Side-chain swaps in a minibinder against a BamE domain protein

The target was an outer membrane protein assembly factor BamE domain-containing protein from Pseudomonadota, and the sequence used may be one domain of it. Its site combined a beta strand, neighbouring loops and part of a helix. The starting design was a 93-residue minibinder. All structures and binding effects described here were computed, and none was measured.

Target sequence: MKLFGMTLLLAGLLGACTPSAGVLEPGKSALPQVLAQMGQPSMVWAGENGALLMEFAHTPPGHENFMARIGADGVLISLQQVLTEENAALIKEGMSRDQVRQTLGRPARVDAATSGRSGEQWHWPLDGARPPVWQLDVQFGASGTVMDVHRSRTQPGTRS

Starting binder sequence: DNLRIVLKIKSKDGDGTQTFTFDTEEIMEAAKEEGEELEKMSREELIAKVKEERSPETVLLLIAKFVLELQKKGESQSLKLVIVLMEISKALN

Backbone model:
């Protein structure tokens, strides 16, 4: 009884002062709690109404990408791992870099333009294997829009 | 390691948007270098200037102004920048 009551008081005080210990709840968690739990974002997009989209790209790069949507009131709307097959299927020719990044999060690798390729190429792992076996490849053109989307094996049958 | 922020602002003519991108280093350097001049200007003056000019330089100065005001409150750097984005988005749109 006393130990349980004291634990609740300490947990209540510490929980209120240390939001990193709690689980994030859409509709309830505030922006400071989101940042405390998720760490430093890699990108933040502010829309026309003060709502935010925040990218949290976890280590190792390209294995988990979280997107937090924050309402104009500073309250969490949703937190999702966006590097999924469903989202990969949404990448189409003509999409901008920002549209692709908001869909899948930070790529695991960016290859710069070369004399044979007029734009960057972005890569994400597509499976949960460690190391990954399959990756999504997105080729951008000189205009910065998607020219080609395909899948490739990262390294067949080889462990890293 | 370096946070990049993207701010979308309605076009001056109302038919579309302009997008401005900055990283944390640019913002903090502007706040450091322009701090004295920014103290002489109000938020309202800078907001009006951005609404008229819509240049990357004026937007950066507005962000720096808001950051300097929040530094007086002792908030963390990431939280400051995110709050500034929300406030500026509302003020400009």
């Amino acid at each position: 009884m006393k130990l349980f009551g004291m634990t609740l008081l300490l947990a209540g005080l510490l929980g209120a002062c240390t939001p990193s210990a709690g689980v994030l709840e859409p509709g309830k968690s505030a922006l400071p709690q989101v940042l405390a739990q998720m760490g430093q974002p890699s990108m933040v997009w502010a829309g026309e109404n003060g709502a935010l989209l925040m990218e949290f790209a976890h280590t190792p790069p390209g294995h988990e990408n979280f997107m937090a949507r924050i309402g104009a009131d500073g309250v969490l709307i949703s937190l999702q791992q966006v590097l999924t097959e469903e989202n990969a299927a949404l990448i189409k020719e003509g999409m901008s870099r920002d549209q692709v990044r908001q869909t899948l999060g930070r790529p695991a690798r960016v290859d710069a333009a070369t004399s044979g390729r007029s734009g960057e190429q972005w890569h994400w792992p597509l499976d949960g294997a460690r190391p990954p076996v399959w990756q999504l490849d997105v080729q951008f053109g000189a205009s910065g829009t998607v020219m080609d989307v395909h899948r490739s094996r990262t390294q067949p049958g080889t462990r890293s | 390691d370096n946070l990049r922020i993207v701010l979308k602002i309605k076009s001056k003519d109302g038919d579309g948007t302009q997008t401005f991108t900055f990283d944390t280093e640019e913002i903090m350097e502007a706040a450091k270098e322009e701090g004295e001049e920014l103290e002489k200007m109000s938020r309202e003056e800078l907001i009006a200037k951005v609404k008229e000019e819509r240049s990357p330089e004026t937007v950066l100065l507005l962000i720096a102004k808001f950051v300097l005001e929040l530094q007086k409150k002792g908030e963390s750097q990431s939280l400051k920048l995110v709050i500034v984005l929300m406030e500026i988005s509302k003020a400009l749109n």

The binder's first strand paired with the target's strand through backbone hydrogen bonds, from binder Arg4, Val6 and Lys8 to target Ser42, Val44 and Ala46. Its fourth helix lay alongside, reaching target Leu31, Pro32, Leu35 and Leu52. Each mutant carried one swap in the binder and was compared with the baseline, the best design up to that point.

The first mutant changed Ser89 to Thr in the fourth helix, where the serine hydrogen bonded to the backbone of target Gly47 and Gly50. Predicted binding was unchanged. Threonine lost those bonds and rested against target Glu48 and Gly50. Its extra methyl group may have traded polar contacts for packing of similar worth, and serine was kept.

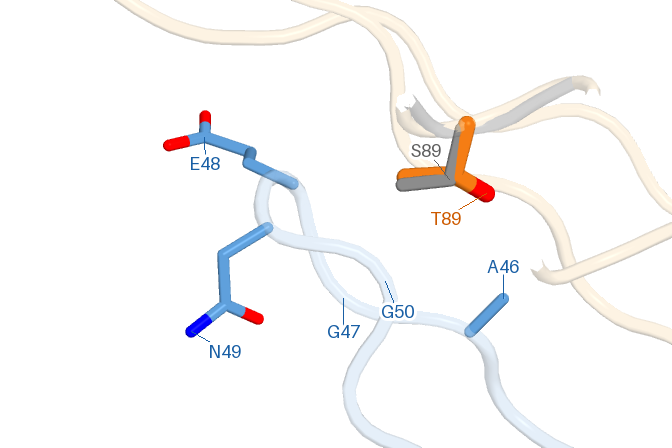
Ser89 to Thr near target Gly47, Glu48 and Gly50, with the old binder laid onto the new pose and, as in all close-ups, the old side chain gray, the new one orange and target residues blue. These views use one predicted model apiece and draw its polar contacts as dashes; only those that persist from model to model count as bonds in the text.

In the first strand, Lys8 to Phe replaced a residue that made a backbone bond with target Ala46 and leaned on Glu48. This mutant ranked about level with the baseline. The backbone bond survived and the ring settled against target Trp45, while binder Leu85 lost touch with Ala46. The aromatic contact apparently did no more than offset what was given up.

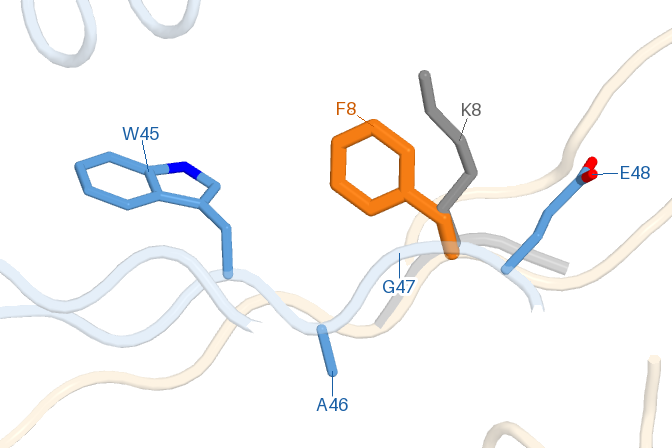
Lys8 to Phe beside target Trp45, Ala46, Gly47 and Glu48.

Met86 to Ala shortened a fourth-helix side chain that touched target Leu52, Ala72 and Gly74. The swap made no real difference to predicted binding. Alanine reached only Leu52, which suggested that methionine's longer reach to the target loop contributed little.

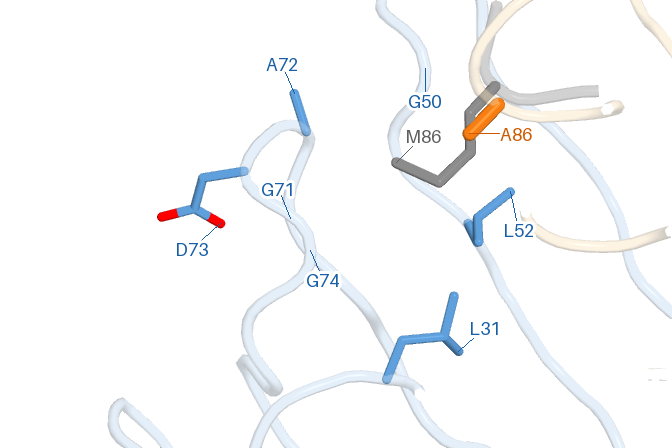
Met86 to Ala with target Leu52, Ala72 and Gly74 among the surrounding residues.

Leu3 to Gln altered the loop leading into the first strand, where leucine nestled against target Pro41, Met43 and Val44. The mutant was predicted to bind much more weakly. Glutamine lay against target Gln40 and hydrogen bonded to it and to the Pro41 backbone, but left Met43 and Val44. Elsewhere, binder Leu85 lost target Ala46 and binder Ile83 met target Leu10. The new hydrogen bonds probably could not repay the loss of nonpolar cover, since an amide already bonds well with water. Leucine stayed.

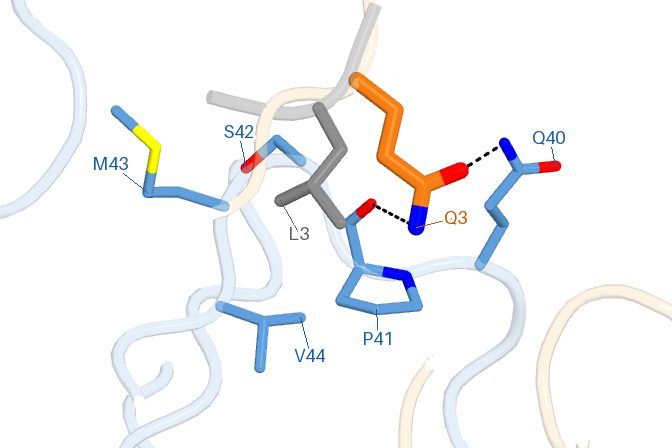
Leu3 to Gln along target Gln40 through Val44.

The next swap, Met86 to Val, returned to the methionine that spanned target Leu52, Ala72 and Gly74. Predicted binding held steady. Valine touched only Leu52, and binder Ser89 gained a hydrogen bond to the backbone of target Glu48. As with alanine, a small nonpolar group seemed sufficient here, though it gave no reason to replace methionine.

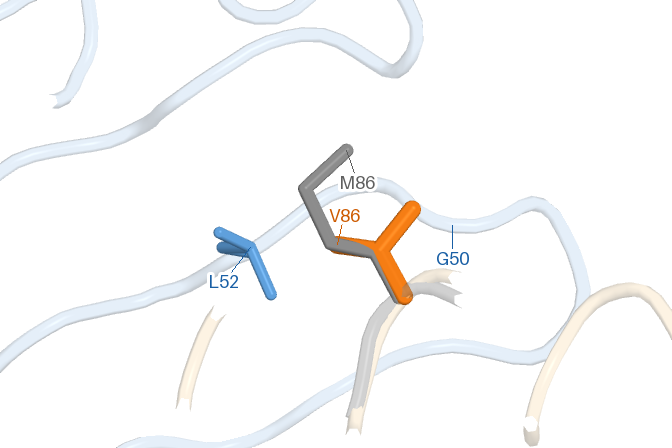
Met86 to Val near target Gly50 and Leu52, with the old binder laid onto the new pose.

Lys8 to Glu reversed the charge of the strand residue that paired with target Ala46 and lay against Glu48. Predicted binding was improved, and this mutant became the baseline. Glutamate kept the backbone bond and shifted its packing to target Gly47, while binder Asn93 lost its hydrogen bond to the Glu48 backbone. These contacts did not explain the gain. No salt bridge appeared, and simply removing the positive charge was an unlikely cause, because phenylalanine had done that without benefit.

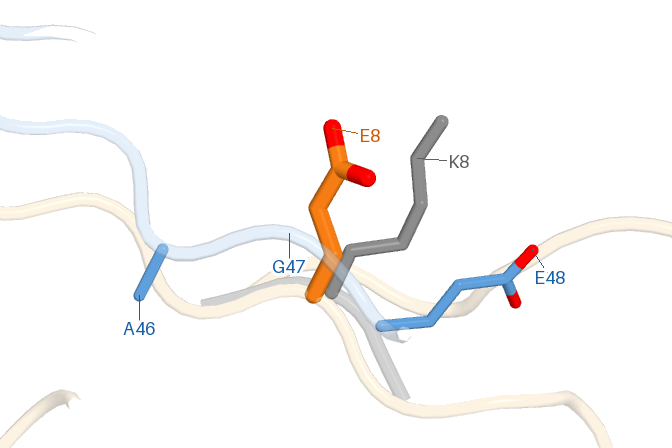
Lys8 to Glu beside target Ala46, Gly47 and Glu48.

With Glu8 in place, Leu85 to Val trimmed a fourth-helix residue that sat on target Val44 and Ala46. It ranked neither better nor worse. Valine kept only Ala46, while binder Val82 picked up target Met54. The helix may have made up for the smaller side chain by packing a little differently.

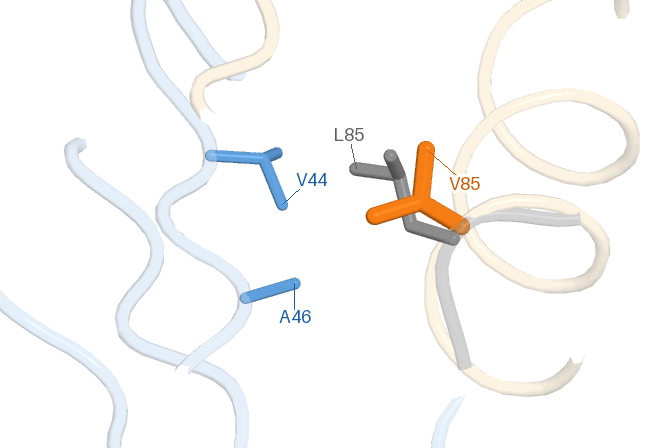
Leu85 to Val facing target Val44 and Ala46.

Gly74 to Met added a side chain at a binder loop position that had no lasting contact with the target. Predicted binding was sharply reduced, and the swap was dropped. Methionine found no lasting contact either, so the interface offered no explanation. Glycine can adopt backbone angles that strain other residues, and the loop may have needed that freedom.

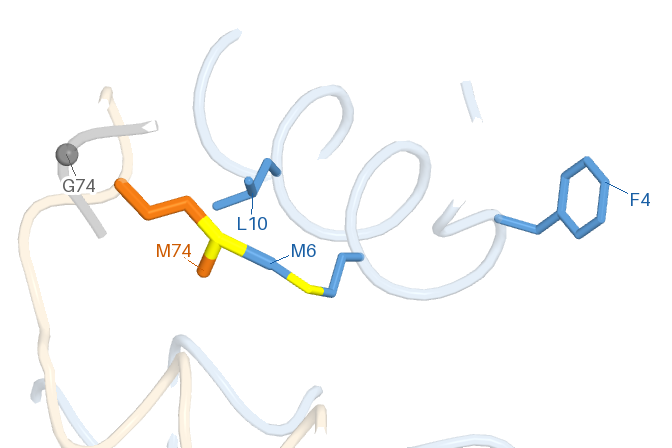
Binder Gly74 to Met, shown with target Phe4, Met6 and Leu10.

Arg4 to Phe changed a strand residue that made backbone bonds with target Ser42 and Val44, touched Met43 and sat near the like charge of Arg101. The mutant's predicted binding matched the baseline. Phenylalanine preserved the bonds and the Met43 contact while removing the charge. Binder Asp1 gained a backbone hydrogen bond to target Gln40, and binder Val6 and Lys90 met target Met43 and Gly50, respectively. The position seemed to work mainly through its backbone, with any repulsion costing little.

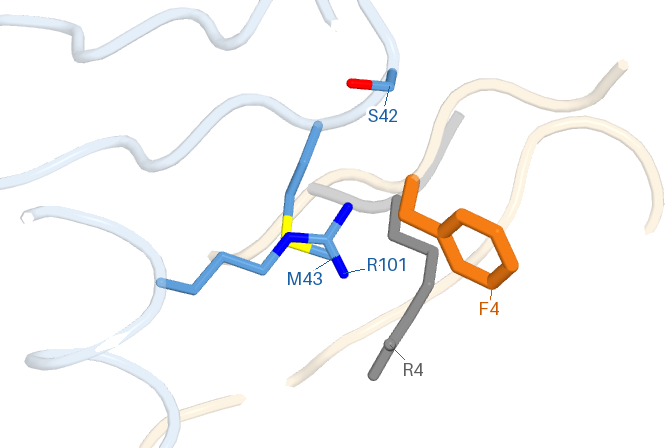
Arg4 to Phe near target Ser42, Met43 and Arg101.

At the binder's N-terminus, Asp1 to Ala removed an acidic group from a residue that only grazed target Gln40. No change in binding was predicted. Alanine made no persistent contact, consistent with a chain end that had been contributing little.

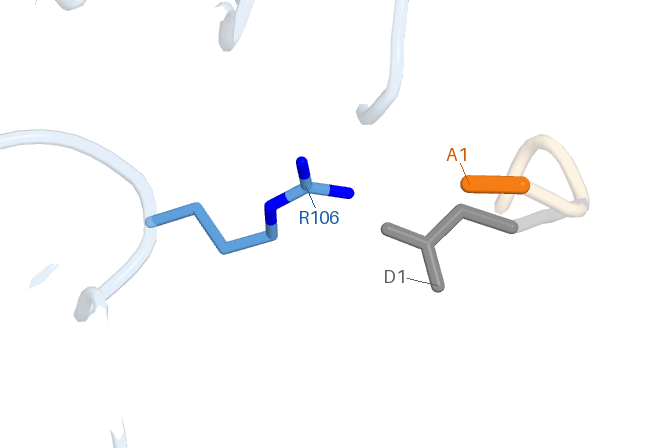
Asp1 to Ala, shown with target Arg106.

Leu7 to Val shortened a first-strand residue that just brushed target Ala46. This mutant ranked far worse. Valine had no stable target contact, and binder Met86 and Asn93 lost their packing on target Ala72 and Glu48, respectively. There were gains too: binder Lys10 formed a salt bridge with Glu48, Asp1 bonded to target Gln40, and Val82 reached target Met54. Given how little leucine touched the target, it may have served within the binder, holding strand and helix in position. It was retained.

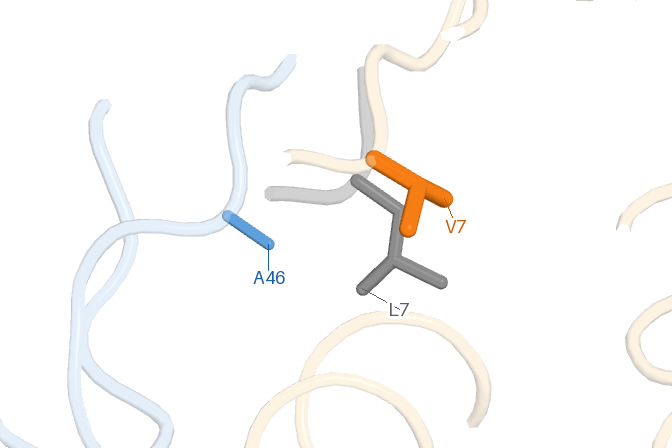
Leu7 to Val near target Ala46.

Ser78 to Glu lengthened a fourth-helix residue that made only glancing contact with target Leu35, Gln40 and Pro41. Predicted binding stayed where it was. Glutamate packed against Gln40 and hydrogen bonded to it. Binder Lys90 gained contact with target Gly50, while binder Glu8 lost Gly47. The new bond may have been worth little more than the bonds to water it replaced.

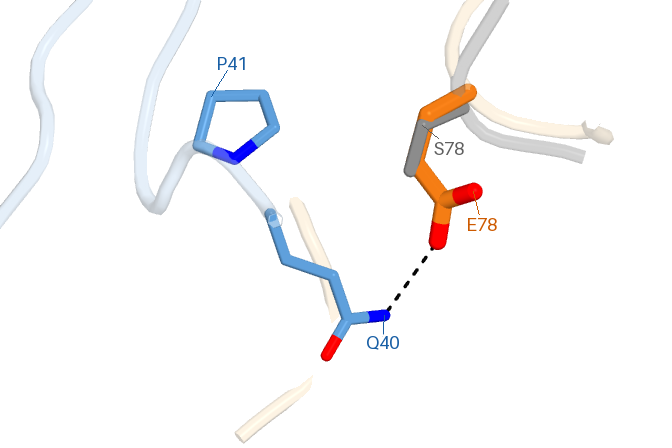
Ser78 to Glu beside target Gln40 and Pro41.

Leu3 to Met revisited the loop leucine that covered target Pro41, Met43 and Val44. The mutant was predicted to bind more tightly and took over as the baseline. Methionine kept Pro41 and Val44, and exchanged Met43 for Gln40. Binder Asp1 also bonded to Gln40 and binder Val82 touched target Met54, although both contacts had appeared in the poorly ranked Val7 mutant. The likelier reason was that a flexible nonpolar chain could reach Gln40 while still covering Val44, which glutamine had not managed.

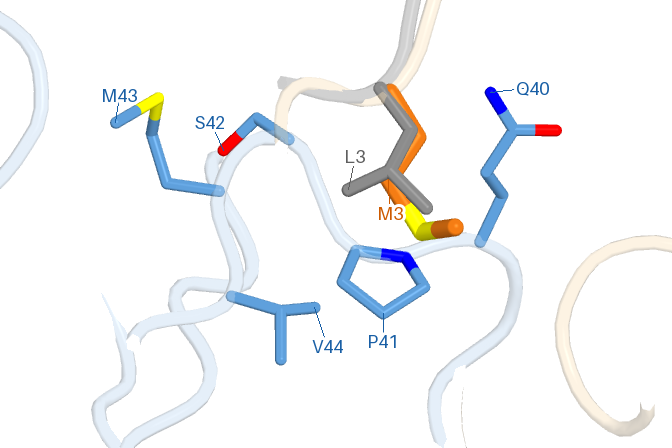
Leu3 to Met along target Gln40 through Val44.

On the baseline carrying Met3 and Glu8, Ile5 to Phe enlarged a strand residue that scarcely reached target Val44. The ranking was essentially the same. The ring made fuller contact with Val44, but binder Met3 and Arg4 already engaged that residue, so there was perhaps little left to gain.

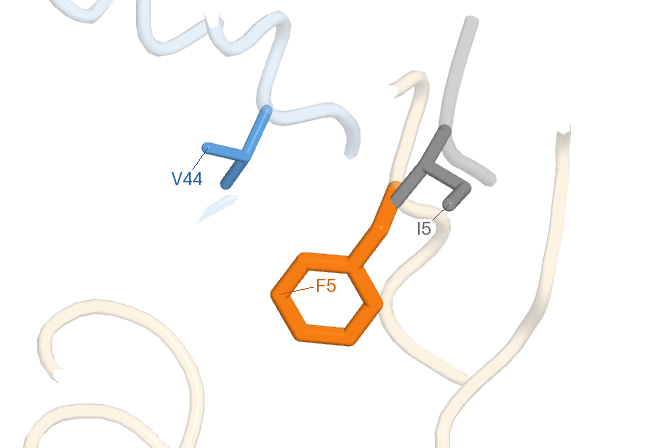
Ile5 to Phe next to target Val44.

Asp1 to Ser changed the terminal residue, which in this baseline made a backbone hydrogen bond to target Gln40. Predicted binding was unaffected. Serine made the same bond, as expected for a contact through the main chain, and the swap was not adopted.

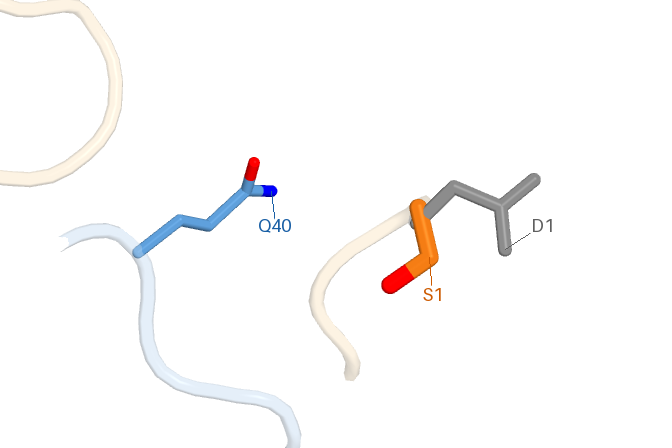
Asp1 to Ser beside target Gln40.

The best design overall carried two swaps, Lys8 to Glu and Leu3 to Met. It ranked better than the starting design, and its interface was predicted with confidence.

Final binder sequence: DNMRIVLEIKSKDGDGTQTFTFDTEEIMEAAKEEGEELEKMSREELIAKVKEERSPETVLLLIAKFVLELQKKGESQSLKLVIVLMEISKALN

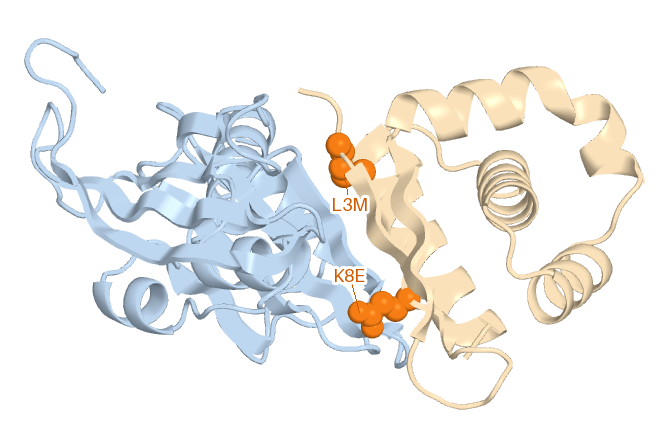
The whole final complex, with the target pale blue, the binder pale orange and the side chains that differ from the start as orange spheres.

Against this target, the predictions favored a binder strand pairing through positions 4, 6 and 8 with target Ser42, Val44 and Ala46, flanked by nonpolar packing. Position 3 did best with a flexible hydrophobic side chain over target Pro41 and Val44, methionine outranking leucine. Position 8 preferred glutamate to lysine for unclear reasons, while position 4 accepted arginine or phenylalanine. In the helix, binder Leu79 and Val82 covered the hydrophobic patch around target Leu31, though neither was varied. Positions 85 and 86 tolerated smaller nonpolar residues, and position 89 took serine or threonine.

The predictions argued against polar glutamine at position 3, shortening binder Leu7 to valine, and replacing binder Gly74 with a large residue such as methionine. The latter two positions hardly met the target and may have supported the binder's own shape. Extra contacts from positions 5 and 78 brought no predicted gain, so the models favored preserving the strand pairing, its hydrophobic flank and the fold behind them over simply adding contacts.